# Reading the interface of a nanobody against a core-binding domain

The target was a core-binding (CB) domain-containing protein from Bacillaceae, possibly one domain of it: MNFHHAIDEFLLYLQVEKNYAANTLTGYAYDLKSLEQFLLAHNRPLDVSQLQTSTIRRFIQDQVLQHKISPKTVHRRISCLHSFSNFCLHEKLIETVYIHPSTLIINAFII

The starting binder was a 113-residue nanobody (VHH): DVQLVESGGGLVQPGGSLRLSCAASESSLSFNYRAWYRQGPGEQRELVAVIFSGGMTSYADSVKGRFTISRDNAKNMVYLLMSNLRPEDTAVYYCNRGEDGPWGQGTQVTVSS

In silico complex, binder last:
């Protein structure tokens, strides 16, 4: 599925079914836009098939090392991507998920 | 880079209406959202309204039912229609596409009798 379509469905789901506030929706939209920019910079397709552990790990490393985002922003982006990947799996948009195993991924991103 | 320029602010009486405009420089068809923020005297900047690329909108509780965000993709414009304005809406209003700067000069809205 196209990355933009999946994001639109995800944000709509969060608003309608989870009643998320505007600040959270906007923050998650910015986190996903940041992933989109990473994919474009590495000539990768804008498709939910990119929601794989290796790709997500490289994205977070890039954000920390090259963009020097704050630890709070890192945690929000990890939370967003975790939630988005689970949404895509639950809706059967992907067959493989970033979050497994979640403890390993958390340890890789925690300093 | 996309540049965002706010306009349409002014002095208005309580209960009045005002339409703010956000002009964007030519931008790609990539994923985008646009948001309005405001900052009152001595206050932190707060999110007011957002329109997402799919057309979904969301509002701060303080402005729900009074403010409407909209866009015109052909003109690369985003609008904020503010109705039933109150003194508490007095602020500098900013248009942005993200959490981080750069922030423009904004447009002043003053609601006073």
């Amino acid at each position: 599925m196209n990355f933009h379509h999946a994001i639109d469905e995800f944000l709509l789901y969060l608003q309608v079914e989870k009643n998320y506030a505007a600040n959270t929706l906007t923050g998650y939209a910015y986190d996903l836009k940041s992933l989109e920019q990473f994919l474009l910079a590495h000539n990768r397709p804008l498709d939910v098939s990119q929601l794989q552990t290796s790709t997500i790990r490289r994205f977070i490393q890039d954000q920390v090392l090259q963009h020097k985002i704050s630890p709070k922003t890192v945690h929000r982006r990890i939370s967003c991507l975790h939630s988005f990947s689970n949404f895509c799996l639950h809706e059967k948009l992907i067959e493989t998920v970033y979050i497994h195993p979640s403890t390993l991924i958390i340890n890789a991103f925690i300093i | 880079d996309v540049q965002l320029v706010e306009s349409g602010g002014g002095l208005v009486q309580p209960g009045g209406s005002l339409r703010l405009s956000c002009a964007a420089s030519e931008s790609s068809l990539s994923f985008n959202y646009r948001a309005w923020y405001r900052q009152g005297p001595g206050e932190q900047r707060e999110l007011v309204a957002v329109i997402f690329s799919g057309g979904m909108t969301s509002y701060a509780d303080s402005v729900k039912g009074r403010f409407t965000i909209s866009r015109d993709n052909a003109k690369n414009m985003v609008y904020l229609l503010m109705s039933n304005l109150r003194p508490e809406d007095t602020a500098v209003y900013y248009c942005n596409r993200g959490e981080d700067g750069p922030w423009g000069q904004g447009t002043q809205v003053t609601v006073s009798s």

Residues are numbered sequentially along each chain, not by an antibody scheme. All structures and outcomes here are predictions, with no measurements behind them.

The site was largely helical. The binder's CDR1 placed F31 against target H4, I7, A29 and K33. In CDR2, F52 covered target L11, L25, T26 and A29, while M56 lay on target L11, L12 and Q15. CDR3 supplied a salt bridge from E99 to target R76, and framework L47 rested on target A22 and N23.

## 1. F31P/V50N

Binder F31 packed against target H4, I7, A29 and K33 and made backbone hydrogen bonds to H4 and E36; binder V50 grazed target T26. The variant ranked far worse than the start and gave no reliable pose. Proline lacks both an aromatic ring and a backbone NH, which may have disrupted CDR1, although the polar N50 could also have contributed.

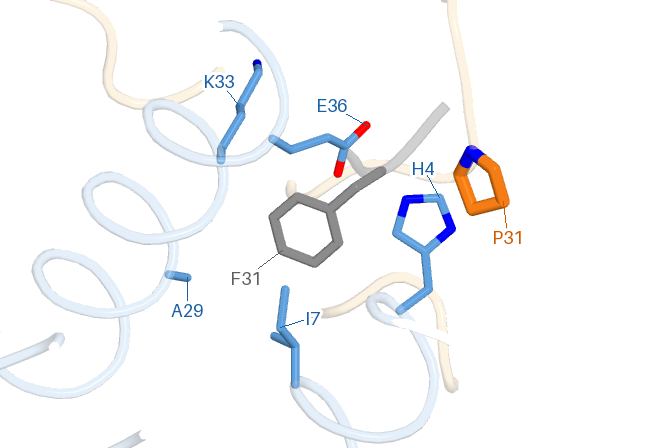
F31P with target H4, I7, A29, K33 and E36, showing the old side chain in gray, the new in orange and the target's residues in blue. Here and below, any dashes link polar atoms that lie close in one sampled model; some don't hold up in repeat predictions, and the text doesn't count them.

## 2. L29F/S30L/S53Q

In CDR1, L29 had no steady contact and S30 only brushed target H4 and E36; in CDR2, S53 hydrogen-bonded to target D8. This combination was computed to be favorable and became the best design so far.

L30 now packed against target K33, E36 and Q37, plausibly using the hydrocarbon stems of those polar side chains. Target H4 gained a backbone hydrogen bond from F29, plus packing and a hydrogen bond from Q53. Binder F31 also reached target D8 and L11. Any of the three mutations could have driven the gain.

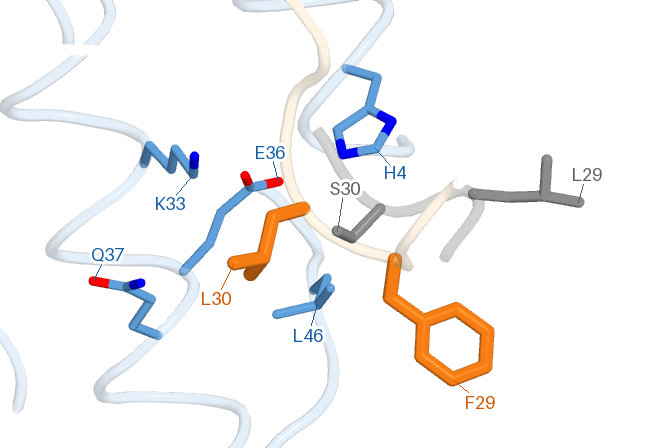
S30L and L29F beside target H4, K33, E36 and Q37.

## 3. F29H/Y33M

Binder F29 bonded to target H4 through its backbone, and Y33, also in CDR1, lay against target A29 and Y30. The pair ranked better and was carried forward. H29 and M33 kept those same partners, so the contacts did not explain the improvement.

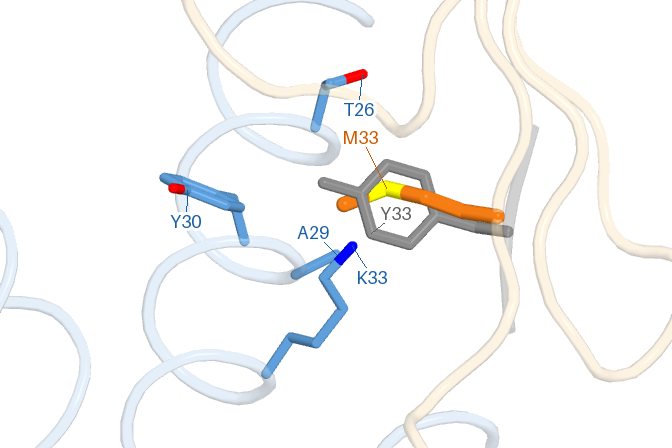
Y33M near target T26, A29, Y30 and K33.

## 4. F31Y/T57S

Binder F31 now contacted target H4, I7, D8 and L11, and T57 in CDR2 made a backbone hydrogen bond to target Q15. The mutations were computed to be unfavorable and were dropped. S57 kept its bond, but Y31 had no steady contact and binder L30 lost its packing. CDR1 seemed to have loosened, though the cause could not be assigned to either mutation alone.

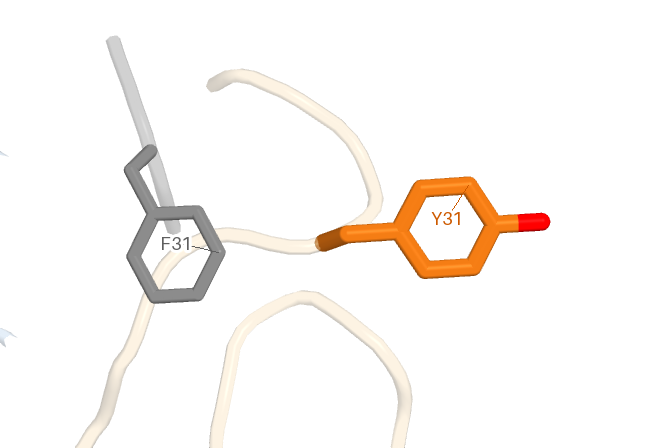
The F31Y mutation in the binder.

## 5. L30Q/G98L

Binder L30 lay across target K33, E36 and Q37, while G98 in CDR3 skimmed target T26 and Y30. The variant ranked far worse. No dependable pose emerged. Glutamine may have weakened a nonpolar contact, or leucine may have been too bulky for the space around glycine.

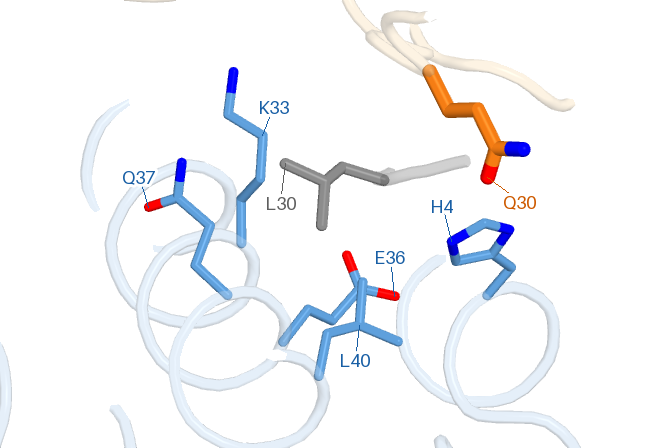
L30Q with target K33, E36, Q37 and L40.

## 6. G54H/Y59V

In CDR2, G54 made a backbone hydrogen bond to target D8, and Y59 scarcely reached target A22. Changing both was computed to be unfavorable. H54 nevertheless packed and hydrogen-bonded with target D8, and V59 remained marginal. The contacts showed no clear loss; perhaps the loop needed glycine's conformational freedom.

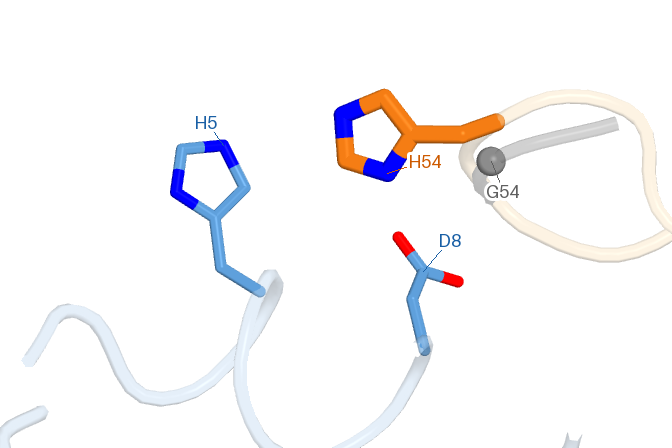
G54H next to target H5 and D8.

## 7. M33P/Q53S

Binder M33 rested on target A29 and Y30, while Q53, in this design, only grazed target H4 and D8. The result ranked worse than the best design so far.

P33 kept both partners, S53 hydrogen-bonded to target D8, and binder N32 and E99 gained contacts with target K33 and R77, respectively. However, binder L30 lost target K33, and F31 lost its backbone bond to target H4 and its packing on D8. Proline may have shifted CDR1 at a cost the new contacts did not repay.

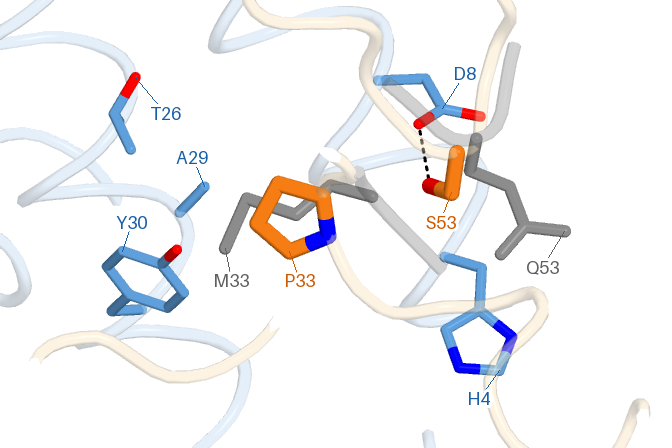
M33P and Q53S with target H4, D8, T26, A29 and Y30.

## 8. F31Y/M33I

Binder F31 packed against target H4, I7, D8 and L11, and M33 against target A29 and Y30. These mutations ranked better, giving a new best design so far.

Y31 retained the backbone bonds to target H4 and E36, gave up L11 and added a hydrogen bond to D8, whose carboxylate suits a tyrosine hydroxyl. I33 packed on target T26 and Y30. In CDR3, R97 gained a backbone bond to target K33 and E99 a salt bridge to target R77. Since F31Y had ranked worse alongside T57S, its value probably depended on context; branched I33 may have helped seat the loop.

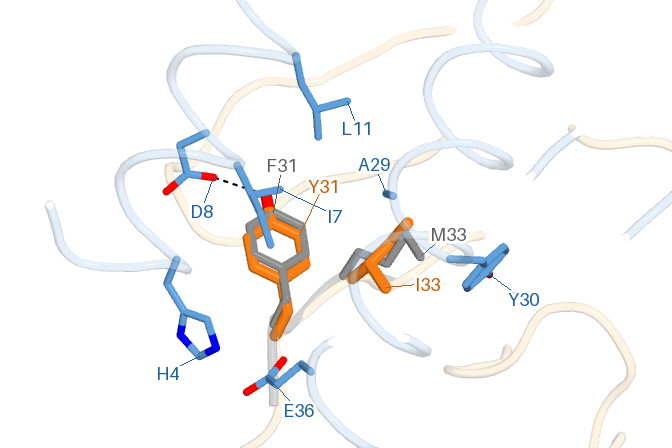
F31Y and M33I among target H4, I7, D8, A29, Y30 and E36.

## 9. S58D/Y59S

In CDR2, S58 sat against target A22, which Y59 touched only lightly. The pair was computed to be strongly unfavorable, and the binder could not be placed with confidence. A carboxylate pressed against alanine would lose water without gaining a charged partner, and removing tyrosine might also have unsettled the binder.

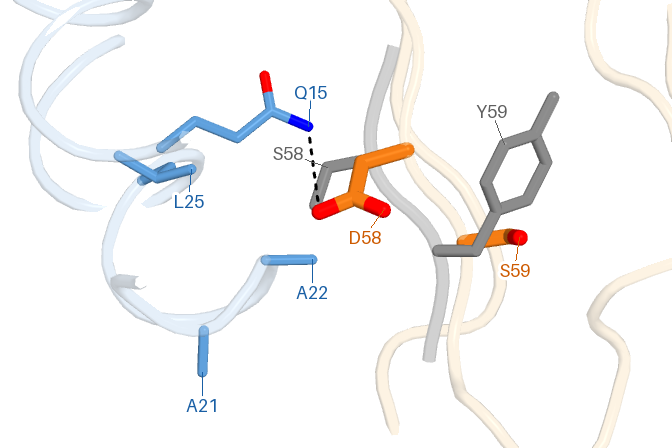
S58D and Y59S near target Q15, A21, A22 and L25.

## 10. Y31I/S58N

Binder Y31 packed against target H4, I7 and D8, and S58 against target A22. This variant ranked far worse. I31 contacted target I7, L32, K33 and E36 but lost H4 and D8, and CDR3 lost its links to target K33 and R77. N58 kept target A22 and added a hydrogen bond to Q15, apparently too little compensation.

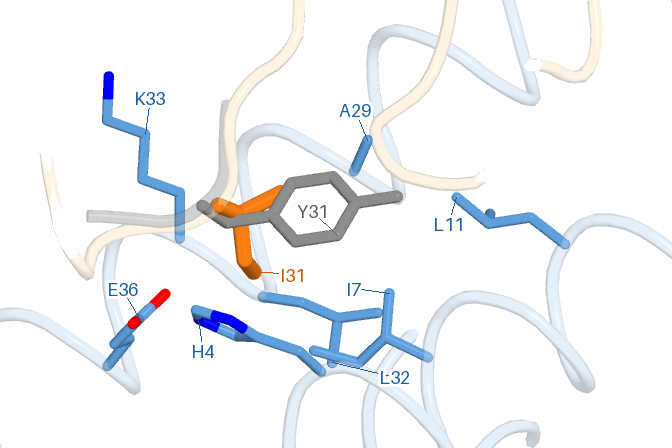
Y31I with target H4, I7, L32, K33 and E36.

## 11. Y31T/Q53S/G54I

Binder Y31 hydrogen-bonded to target H4, D8 and E36, Q53 to target H4, and G54 to target D8. Replacing all three was computed to be very unfavorable.

T31 bonded only to target E36, while S53 brushed target D8 and I54 packed against it. Binder H29 and L30 gained backbone bonds to target H4, and L30 reached target L40. Even so, covering the D8 carboxylate with isoleucine while removing its hydrogen bonds was probably costly.

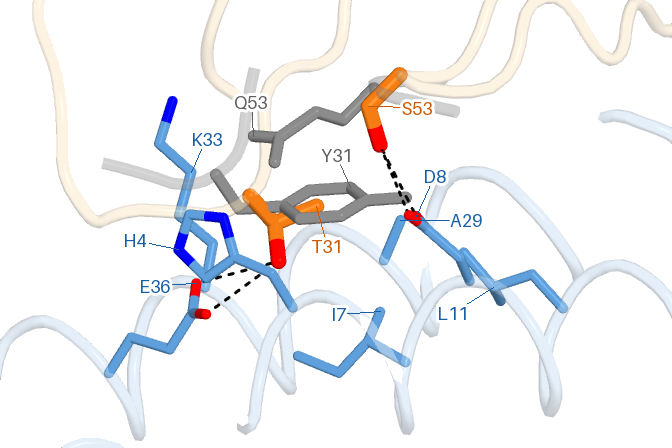
Y31T and Q53S beside target H4, I7, D8 and E36.

## 12. M56K/R97V

Binder M56 covered target L11, L12 and Q15, and R97 made a backbone bond to target K33. The variant ranked far worse, with no trustworthy pose. Placing a charged lysine against leucines was a likely cause, although the effect of R97V was not separated.

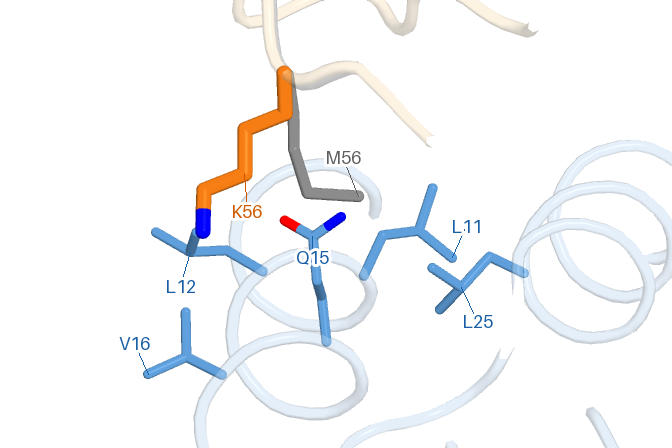
M56K with target L11, L12, Q15, V16 and L25.

## 13. I33L/F52Y/G98A

Binder I33 contacted target T26 and Y30, F52 covered target L11, L25, T26 and A29, and G98 grazed target Y30. Together the mutations were computed to be strongly unfavorable.

The binder adopted a different pose, with L33 on target E9, Y52 on target E9 and Y13, and A98 just reaching target L12. The largely nonpolar patch under F52 may have had no room or partner for a hydroxyl. Even conservative changes, taken together, could displace the modelled interface.

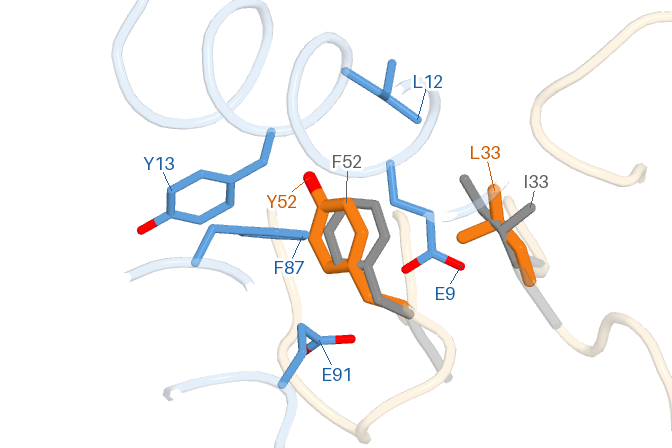
F52Y and I33L with target E9, L12 and Y13.

## 14. L30S/Q53Y

Binder L30 packed along target K33, E36 and Q37, and Q53 hydrogen-bonded to target H4. The pair ranked worse. S30 made only glancing contacts, and Y53 packed on target H4 without the bond. Binder Y31 traded packing on target D8 for K33, and R97 lost its backbone bond. Serine was probably too short to replace leucine.

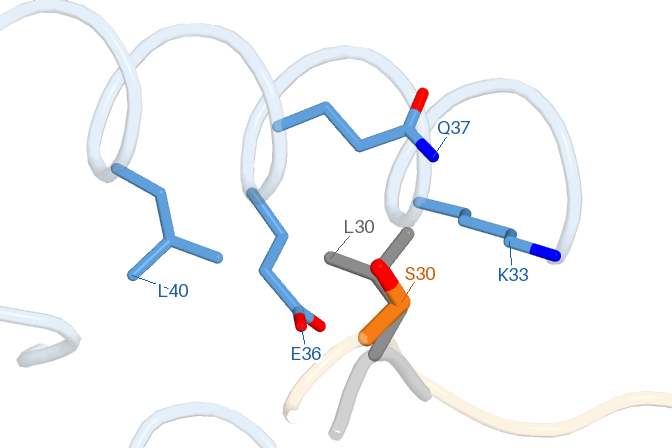
L30S facing target K33, E36, Q37 and L40.

## 15. Y31W/A35L

Binder Y31 lay against target H4, I7 and D8, while A35, also in CDR1, skimmed target Y30. Enlarging both was computed to be very unfavorable. W31 sat instead on target A29, K33 and E36, L35 met target T26, and binder L30 lost its packing. The added bulk seemed to push CDR1 out of position.

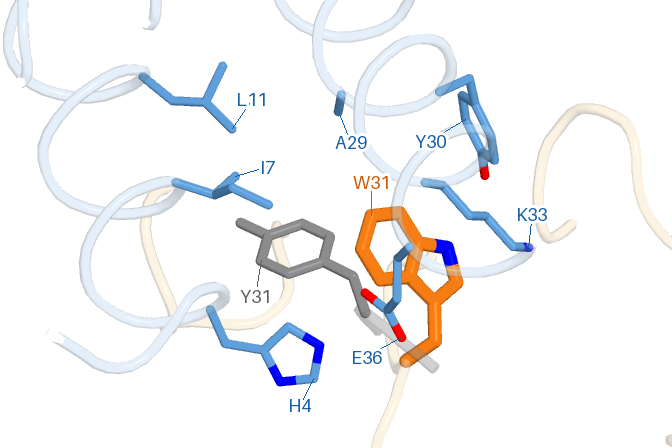
Y31W among target H4, I7, A29, K33 and E36.

## 16. V50Q/G54S/E99R

Binder V50 brushed target T26, G54 bonded to target D8, and E99 packed on target Y30 while forming salt bridges with R76 and R77. The variant ranked far worse and yielded no reliable pose. Repulsion between R99 and the target's arginines was a natural explanation, though both CDR2 mutations could have added to the loss.

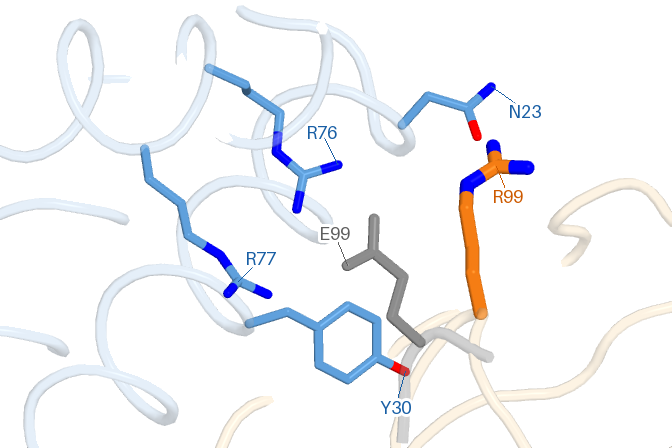
E99R near target N23, Y30, R76 and R77.

## 17. V50N/S58Q

Binder V50 lightly touched target T26, and S58 rested on target A22. These changes were computed to be strongly unfavorable, leaving the pose uncertain. Every variant with an amide at binder position 50 had behaved this way, suggesting that valine supported the binding surface from beneath. Glutamine may also have crowded target A22.

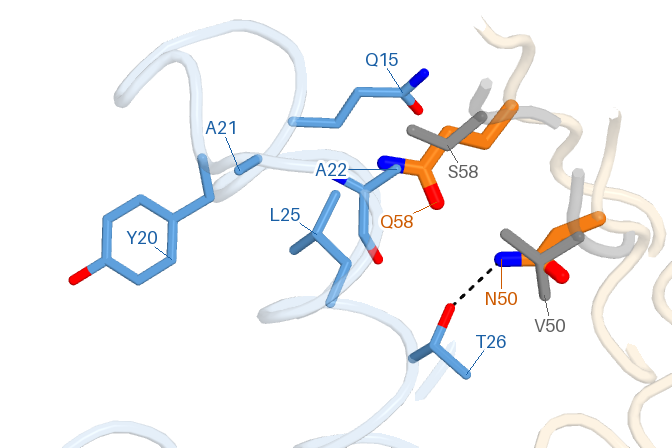
S58Q and V50N with target Q15, A22, L25 and T26.

## 18. L30R/Y59I/R97F

Binder L30 covered target K33, E36 and Q37, Y59 grazed target A22, and R97 bonded through its backbone to target K33. The combination ranked worse. All three new residues made only faint contacts. Binder H29 gained a backbone bond to target K33, but Y31 lost target H4 and I7. Arginine beside target K33 may have disturbed CDR1 through charge repulsion.

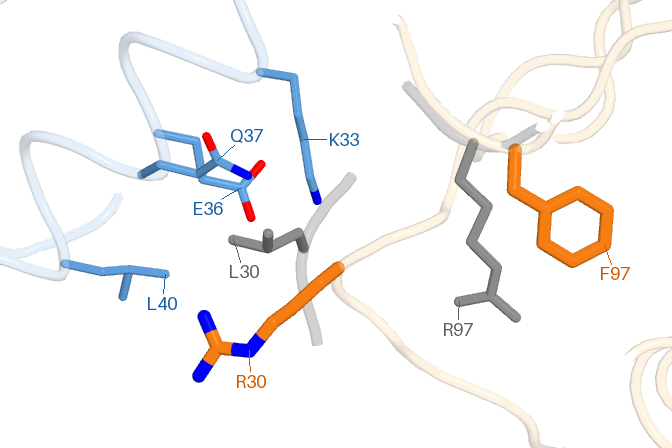
L30R and R97F with target K33, E36, Q37 and L40.

## The final design and what the target wants

Variant 8 was the best overall: DVQLVESGGGLVQPGGSLRLSCAASESSHLYNIRAWYRQGPGEQRELVAVIFQGGMTSYADSVKGRFTISRDNAKNMVYLLMSNLRPEDTAVYYCNRGEDGPWGQGTQVTVSS

It carried L29H/S30L/F31Y/Y33I/S53Q, ranked far better than the start and had a confidently predicted interface.

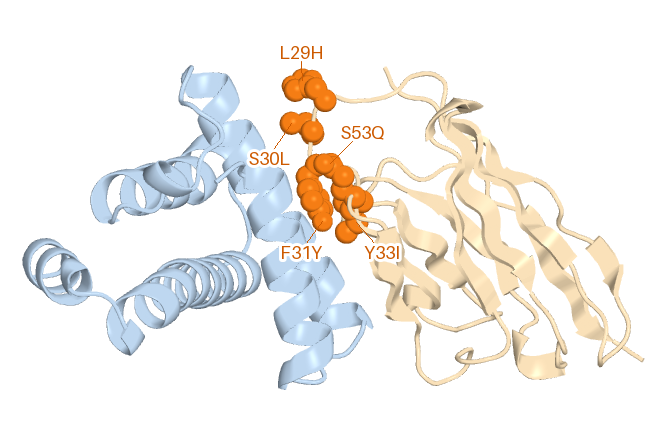
The whole final complex, with the target in pale blue, the binder in pale orange and side chains changed from the start as orange spheres.

Because mutations always came in groups, preferences at single positions remain inferences. In CDR1, the predictions favored leucine at 30 along target K33, E36 and Q37, and a single aromatic ring at 31 against target H4, I7 and D8, best as tyrosine paired with isoleucine at 33.

In CDR2, they favored nonpolar F52 and M56 over the patch around target L11, with Q53 and the backbones of G54 and T57 hydrogen-bonding to target H4, D8 and Q15, respectively. Small S58 suited target A22. In CDR3, acidic E99 complemented target R76 and R77.

The predictions argued against proline at binder positions 31 and 33, polar replacements at 30, 50 and 56, larger residues at 54, 58 and 98, and a positive charge at 99. Variants replacing binder Y59 or R97 also ranked worse, a reminder that a side chain with little target contact is not necessarily free to change.